Interviewer: The target comes from the retrovirus-related Pol polyprotein of transposon TNT 1-94 in Cajanus cajan.

Target sequence: MYELFKMEENESIQTMFERFQTIVNELSFLGRTYDNFDQIDKLLRSLPRKWRPQVTVLRASKDLEKLSLEEMVGLLKVHEMELQQDEAG

Starting binder, a 72-residue minibinder: SPEEEEEIERKKNEAIQLTRRQVSLLRREKNSDSPEEKQILLQEALDTAREKREVAQEVIREIAEEEERERQ

Predicted starting complex, target first:
């Protein structure tokens, strides 16, 4: 369900986004659509607590509306890679 | 306090500029045909992400400290 969508604790950004896209595609087939900003906003609200600093900064940005969904996912993937480097250390 | 709010806003603006840099780096990486250049650009995006995370953590900490002080 779109409204209850959440990233799971040990899930990668890529896997989470694929699940999200499946839901959005099914809803689009049923005639319900969400614009780019709604999807970005939903993804940001779906992230677990460890993402809170990144979410806070992104929500403060007035440029969120100008990002594509793909660009947002790319930013999240880079941050995921950075977090993995620190955890491996 | 007005000084604390101004510092928080300055740090938010810093993080926004770092985000714009990341977007630029990732766009260049996507458009590059050179595996060597792609690796350099990705590493720069990772370095920028580390700096952005540090700034974002400072923003969260300062907001929490300001809120705690205002409750007293």
């Amino acid at each position: 369900m779109y409204e209850l969508f959440k990233m799971e604790e040990n899930e990668s950004i890529q896997t989470m986004f694929e699940r999200f896209q499946t839901i959005v595609n099914e809803l689009s087939f049923l005639g319900r659509t969400y614009d780019n900003f709604d999807q970005i906003d939903k993804l940001l609200r779906s992230l677990p607590r460890k993402w809170r600093p990144q979410v806070t900064v992104l929500r403060a940005s007035k440029d969120l509306e100008k990002l594509s969904l793909e660009e947002m996912v790319g930013l999240l993937k880079v941050h995921e890679m950075e977090l993995q480097q620190d955890e491996a250390g | 306090s007005p000084e604390e709010e101004e510092e928080i806003e300055r740090k938010k603006n810093e993080a926004i500029q770092l985000t714009r840099r990341q977007v630029s780096l990732l766009r260049r990486e996507k458009n590059s045909d050179s595996p060597e250049e792609k690796q350099i650009l990705l590493q720069e995006a990772l370095d920028t992400a580390r700096e952005k995370r540090e700034v974002a953590q400072e923003v969260i900490r300062e907001i929490a400290e300001e809120e705690e002080r205002e409750r007293q």

How does the binder sit?

Designer: It lays two helices against a mostly helical surface. The first covers the target's V57, A60, L67, L75 and V78, while binder R20, R27 and K30 form salt bridges with target D63, E71 and E70. The second runs from the target's V78, M81 and E82 to P53 and T56, with binder R53 pairing with target E82 and D86. All structures and binding effects here are computed estimates, untested by experiment.

Interviewer: Is K12V predicted to improve binding?

Designer: No, it's roughly neutral. K12, in the binder's first helix, has no stable contact, and valine only grazes target A60, apparently too little to matter. The starting design stays.

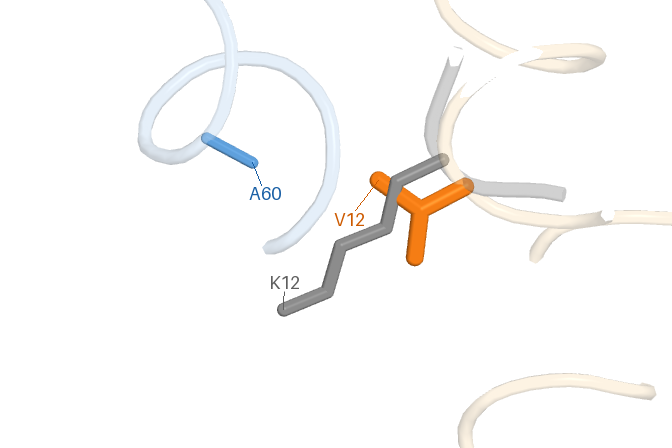
K12V beside target A60, with the old side chain gray, the new one orange and target residues blue. In every panel, a dashed line is a polar contact in that particular model; some don't hold up in repeat predictions, and the text doesn't count them.

Interviewer: Up, down or flat: what is the prediction for K30E/R53K?

Designer: Down, with no reliable placement of the binder. Glutamate at 30 would face target E70 with a like charge, and lysine at 53 may not span target E82 and D86 as arginine does. Either replacement could be responsible.

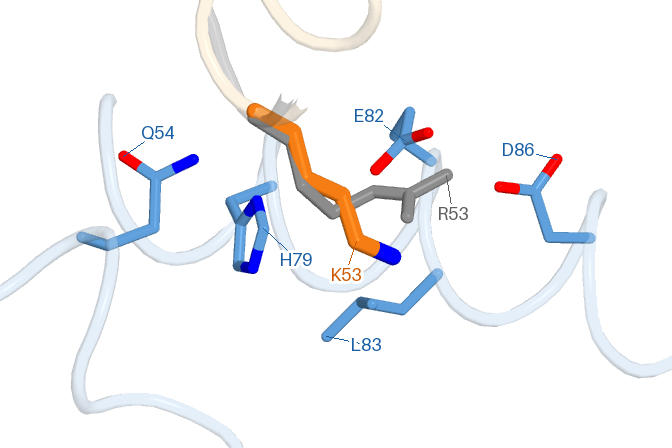
R53K overlaid on the earlier pose, with target Q54, H79, E82, L83 and D86.

Interviewer: Is the Q22A/R50K variant expected to bind more tightly than the best design so far?

Designer: No, more weakly. Originally, Q22 in the first helix rests on target L75, while R50 in the second lies against target E82 and hydrogen-bonds to Q85. Shorter side chains might give up those contacts, but the variant's position is too uncertain to tell.

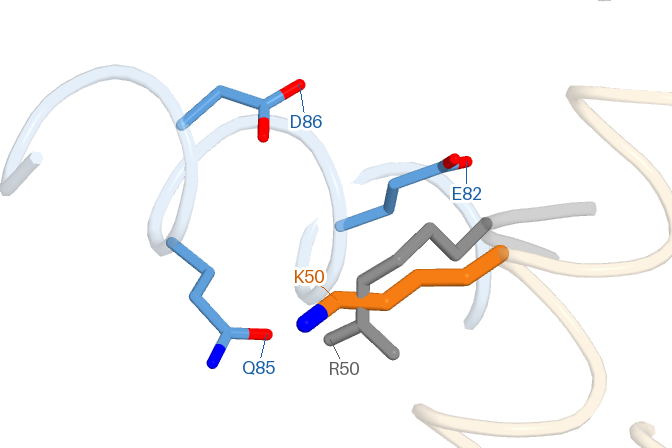
R50K near target E82, Q85 and D86.

Interviewer: Does T19S/R27K improve predicted binding?

Designer: No, it makes it worse, and no trustworthy pose emerges. Both sites are in the first helix, where T19 brushes target L58 and L75, and R27 pairs with target E71. Losing threonine's methyl or arginine's broad charged tip could each matter.

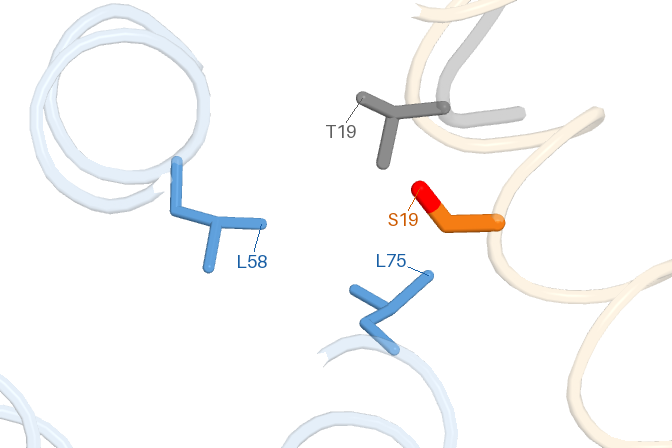
T19S with target L58 and L75.

Interviewer: Which way does Q57E move predicted binding?

Designer: Up, so it becomes the best design so far. Glutamine and glutamate both lie against target P53 from the second helix, so the contacts don't explain the gain. The negative charge may suit the nearby target R52, though no salt bridge appears.

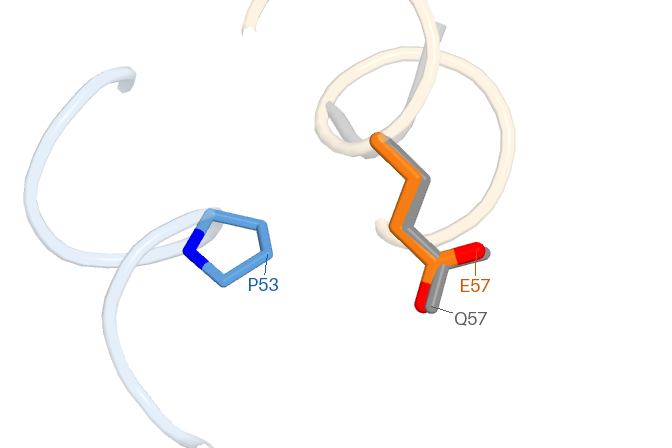
Q57E next to target P53.

Interviewer: Does Q22Y bind more tightly than that design in the predictions?

Designer: No; binding is much weaker, and the binder has no dependable pose. Glutamine fits against target L75, and I infer that a bulky, rigid ring cannot settle into the same space.

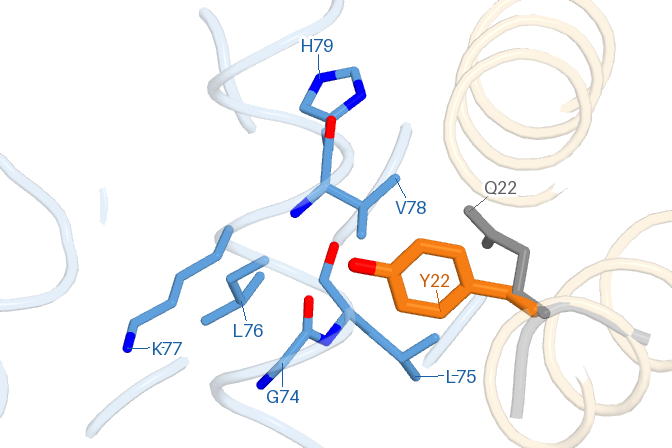
Q22Y overlaid on the earlier pose, with target G74, L75, L76, K77, V78 and H79.

Interviewer: Is R50K/K52H predicted to help?

Designer: Yes, greatly, and both are carried forward. Lysine at 50 keeps arginine's contact with target E82. Along the same helix, K52's hydrogen bond to target Q54 gives way to a histidine nestled against Q54, L58 and H79.

Elsewhere, binder T19 settles on target L58, and binder Q22 and A49 engage target H79, Q22 through a hydrogen bond. Binder I16 leaves target A60, and binder R53 leaves H79. The compact ring may let both helices seat better, but neither replacement is tested alone.

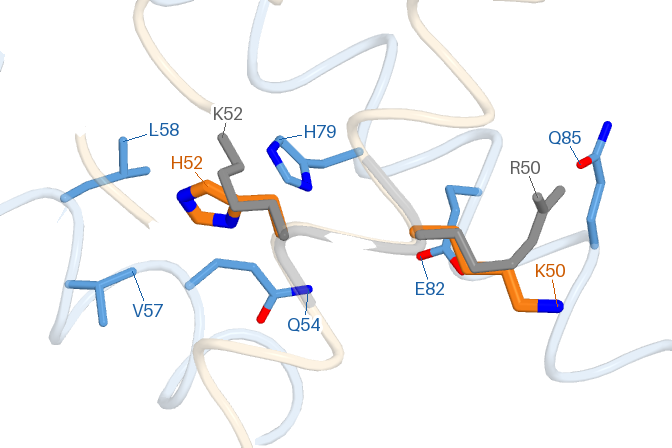
R50K/K52H with target Q54, V57, L58, H79, E82 and Q85.

Interviewer: Up, down or flat for A15L/V23Y?

Designer: Far down in the prediction, with no convincing arrangement of the complex. A15 and V23 are small first-helix residues touching target V57 and L67, respectively. Enlarging either could push that helix off the surface.

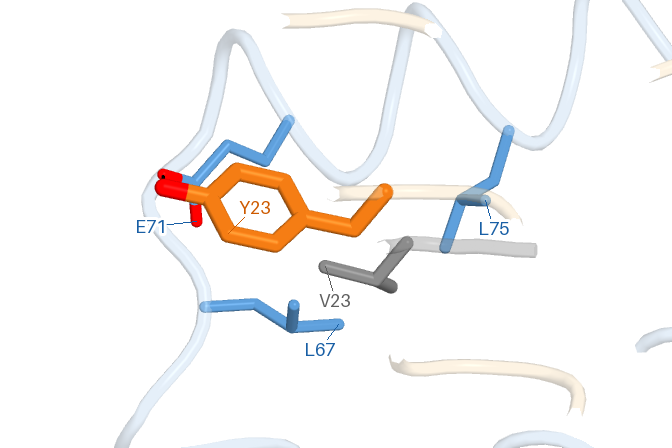
V23Y with target L67, E71 and L75.

Interviewer: Is K12V/L46I expected to bind more tightly than the best design so far?

Designer: Yes, more tightly, and both stay. Valine again only skims target A60. In the second helix, isoleucine keeps leucine's contacts with target M81 and E82 but drops V78, so the contacts offer no clear reason. K12V's earlier neutrality points toward L46I, although that comparison uses a different background.

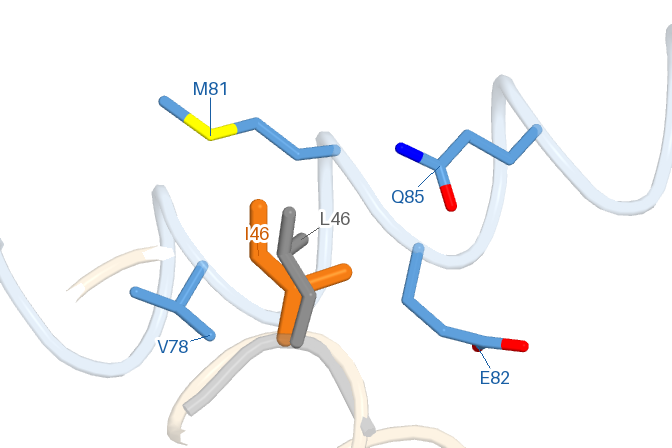
L46I with target V78, M81, E82 and Q85.

Interviewer: Does A15P/A49S improve modeled binding?

Designer: No, it makes it much worse. Proline still touches target V57, but it lacks the backbone hydrogen a helix needs and may distort the first helix. Serine keeps alanine's contacts with target H79 and E82 and adds V78, placing a hydroxyl in a snug spot. Binder Q22 also stops packing on H79. The blame can't be divided.

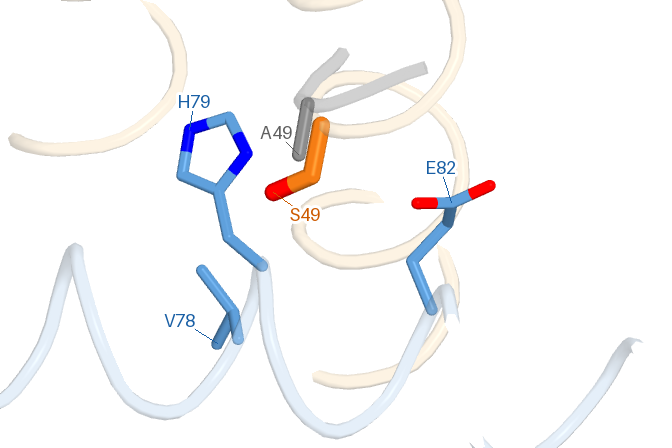
A49S with target V78, H79 and E82.

Interviewer: And the predicted direction for A49E/R53A?

Designer: Sharply down. Glutamate at 49 reaches target V78 and hydrogen-bonds to H79, but puts a negative charge beside target E82. Alanine at 53 forfeits the salt bridges to target E82 and D86, and binder Q22 loses its hold on H79. Fresh contacts with target G74 and Q85 apparently don't compensate.

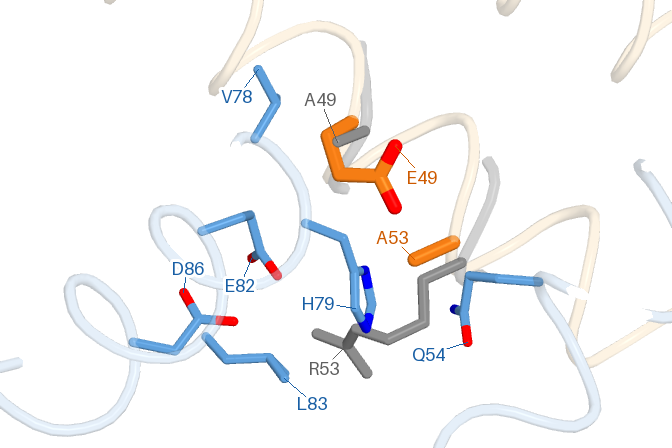
A49E/R53A with target Q54, V78, H79, E82, L83 and D86.

Interviewer: Should we expect tighter binding from K50Y/R53L?

Designer: No, much weaker, and where the binder sits becomes unclear. K50 lies on target E82, and R53 bridges to E82 and D86. Swapping both for uncharged side chains probably leaves this acidic patch without suitable partners.

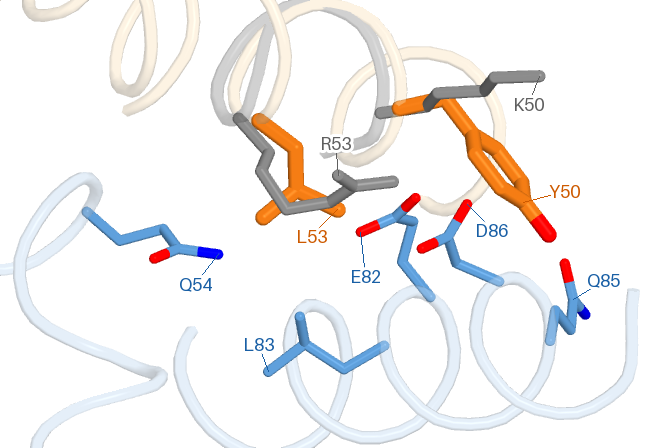
K50Y/R53L overlaid on the earlier pose, with target Q54, E82, L83, Q85 and D86.

Interviewer: Does A56F/E57W make predicted binding better?

Designer: No, far worse. Alanine at 56 fits against target P53 and V57, whereas phenylalanine meets P53 and T56. Tryptophan loses glutamate's contact with P53 and finds no lasting substitute. Binder A15, T19 and H52 also come away from target V57, L58 and Q54, respectively, suggesting that the added bulk shifts both helices.

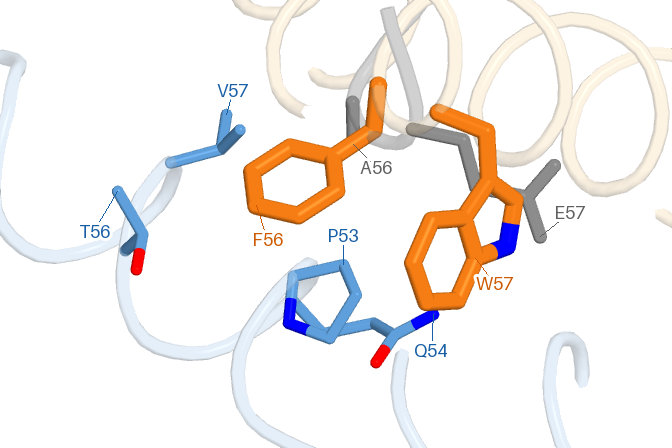
A56F/E57W with target P53, Q54, T56 and V57.

Interviewer: Is the forecast for I46V/H52E up, down or flat?

Designer: Down, by a lot. Valine retains isoleucine's contacts with target M81 and E82. Glutamate, however, trades histidine's packing on target Q54 and H79 for glancing contact with V57 and H79, and binder T19, Q22 and A56 lose packing too. I suspect the missing ring, though this pair can't establish that.

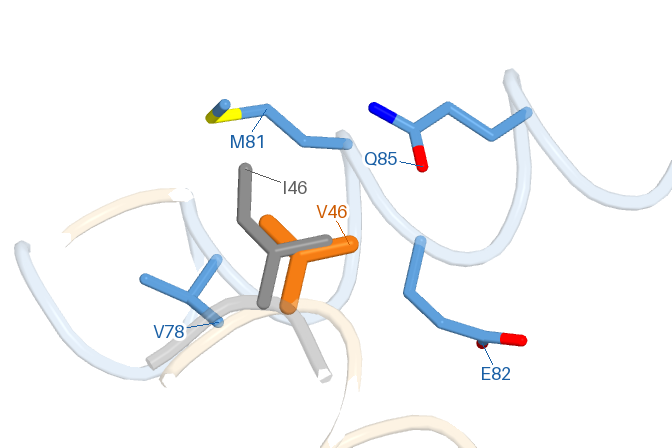
I46V with target V78, M81, E82 and Q85.

Interviewer: Is T19I predicted to bind more tightly than the best design so far?

Designer: No; binding is much weaker. Isoleucine touches target L58 just as threonine does. Binder V59 loses target V57, while binder K50 gains a salt bridge to target D86 and R53 reaches target L83. That hardly explains so large a drop, but the bigger side chain may alter how the binder seats.

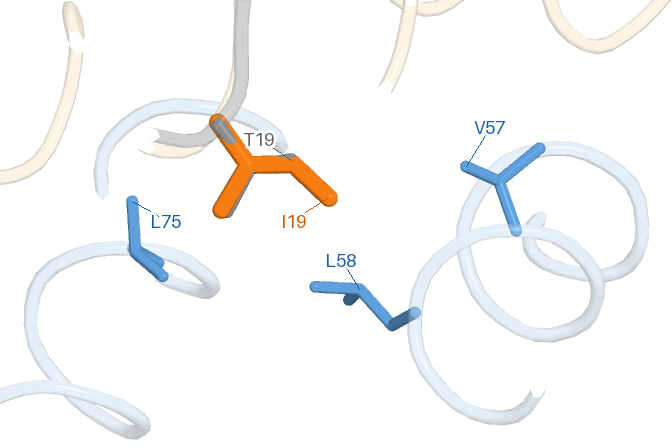
T19I with target V57, L58 and L75.

Interviewer: Does I16A/A64D improve binding in the model?

Designer: Yes, and both are kept. In the first helix, isoleucine rests on target S61, whereas alanine only brushes S61 and D63. Late in the second, position 64 goes from no regular contact to a salt bridge with target R52. Binder V12, T19 and L26 now pack against target A60, L75 and G74, respectively, while V23 leaves target L67. The charge pair, a closer-fitting first helix, or both could explain the gain.

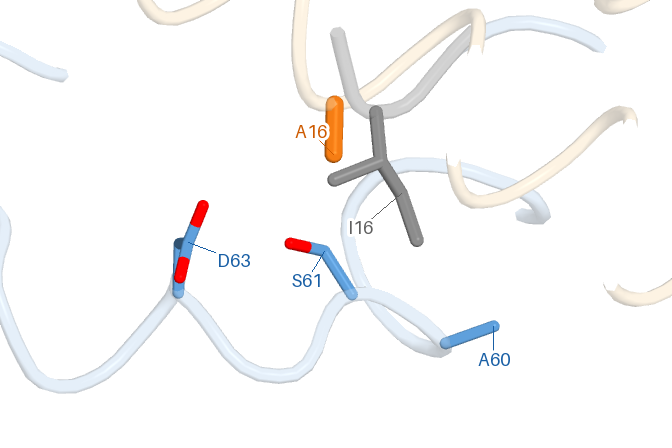
I16A with target A60, S61 and D63.

Interviewer: Up, down or flat: how is Q22M/T48V expected to affect binding?

Designer: Flat, so neither is adopted. Methionine keeps glutamine's contacts with target L75 and H79 and adds V78, but loses the hydrogen bond to H79. Extra nonpolar contact may offset that loss. Position 48, in the second helix, has no persistent target contact either way.

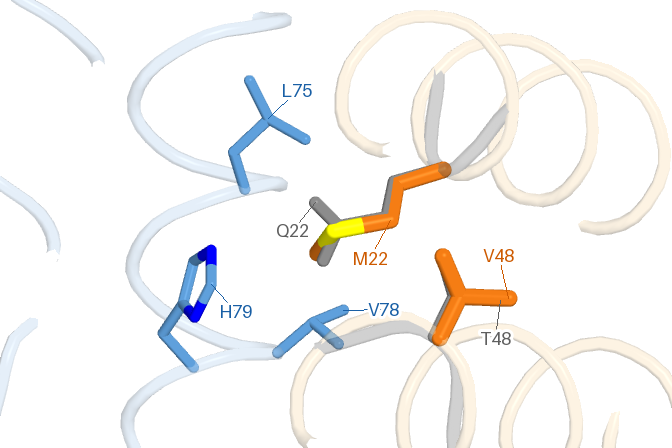
Q22M/T48V with target L75, V78 and H79.

Interviewer: Which design is best overall?

Designer: The one carrying K12V/I16A/L46I/R50K/K52H/Q57E/A64D. It is predicted to bind far better than the start, and its modeled interface is confident.

Final sequence: SPEEEEEIERKVNEAAQLTRRQVSLLRREKNSDSPEEKQILLQEAIDTAKEHREVAEEVIREIDEEEERERQ

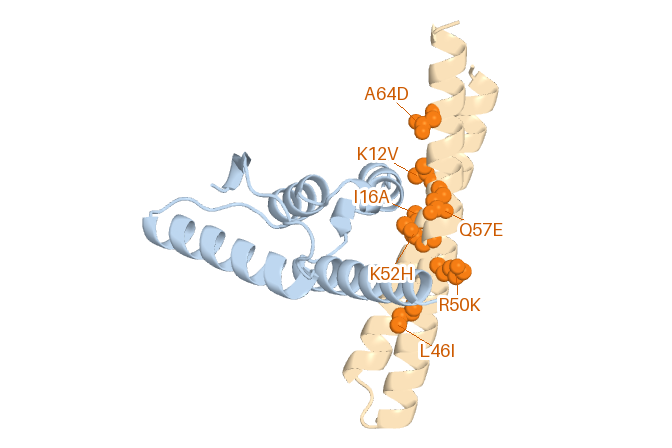
The final complex, with the target pale blue, the binder pale orange and side chains that differ from the start as orange spheres.

Interviewer: What does this target want from a binder?

Designer: The predictions favor a close-fitting center bordered by complementary charges. Binder A15 and A56 stay small against target V57, as does A49 against H79 and E82. Binder T19, V23 and L26 cover target L75, I46 meets M81, and I60 covers P53 and T56. Around target H79, they favor histidine at binder position 52 and a flexible, medium-sized side chain at 22, glutamine or apparently methionine.

At the edges, the favored design presents positive R20, R27 and K30 to target D63, E71 and E70, and K50 and R53 to the E82 and D86 patch. Negative E57 and D64 sit by target P53 and R52.

The clearest things to avoid are tyrosine at binder position 22 and isoleucine at 19, each strongly unfavorable alone. Paired replacements also argue against giving up R53 or H52, putting proline in the first helix, and crowding positions 15, 23, 49 or 56. A new contact is no guarantee, since several variants gain one and are still predicted to bind far worse.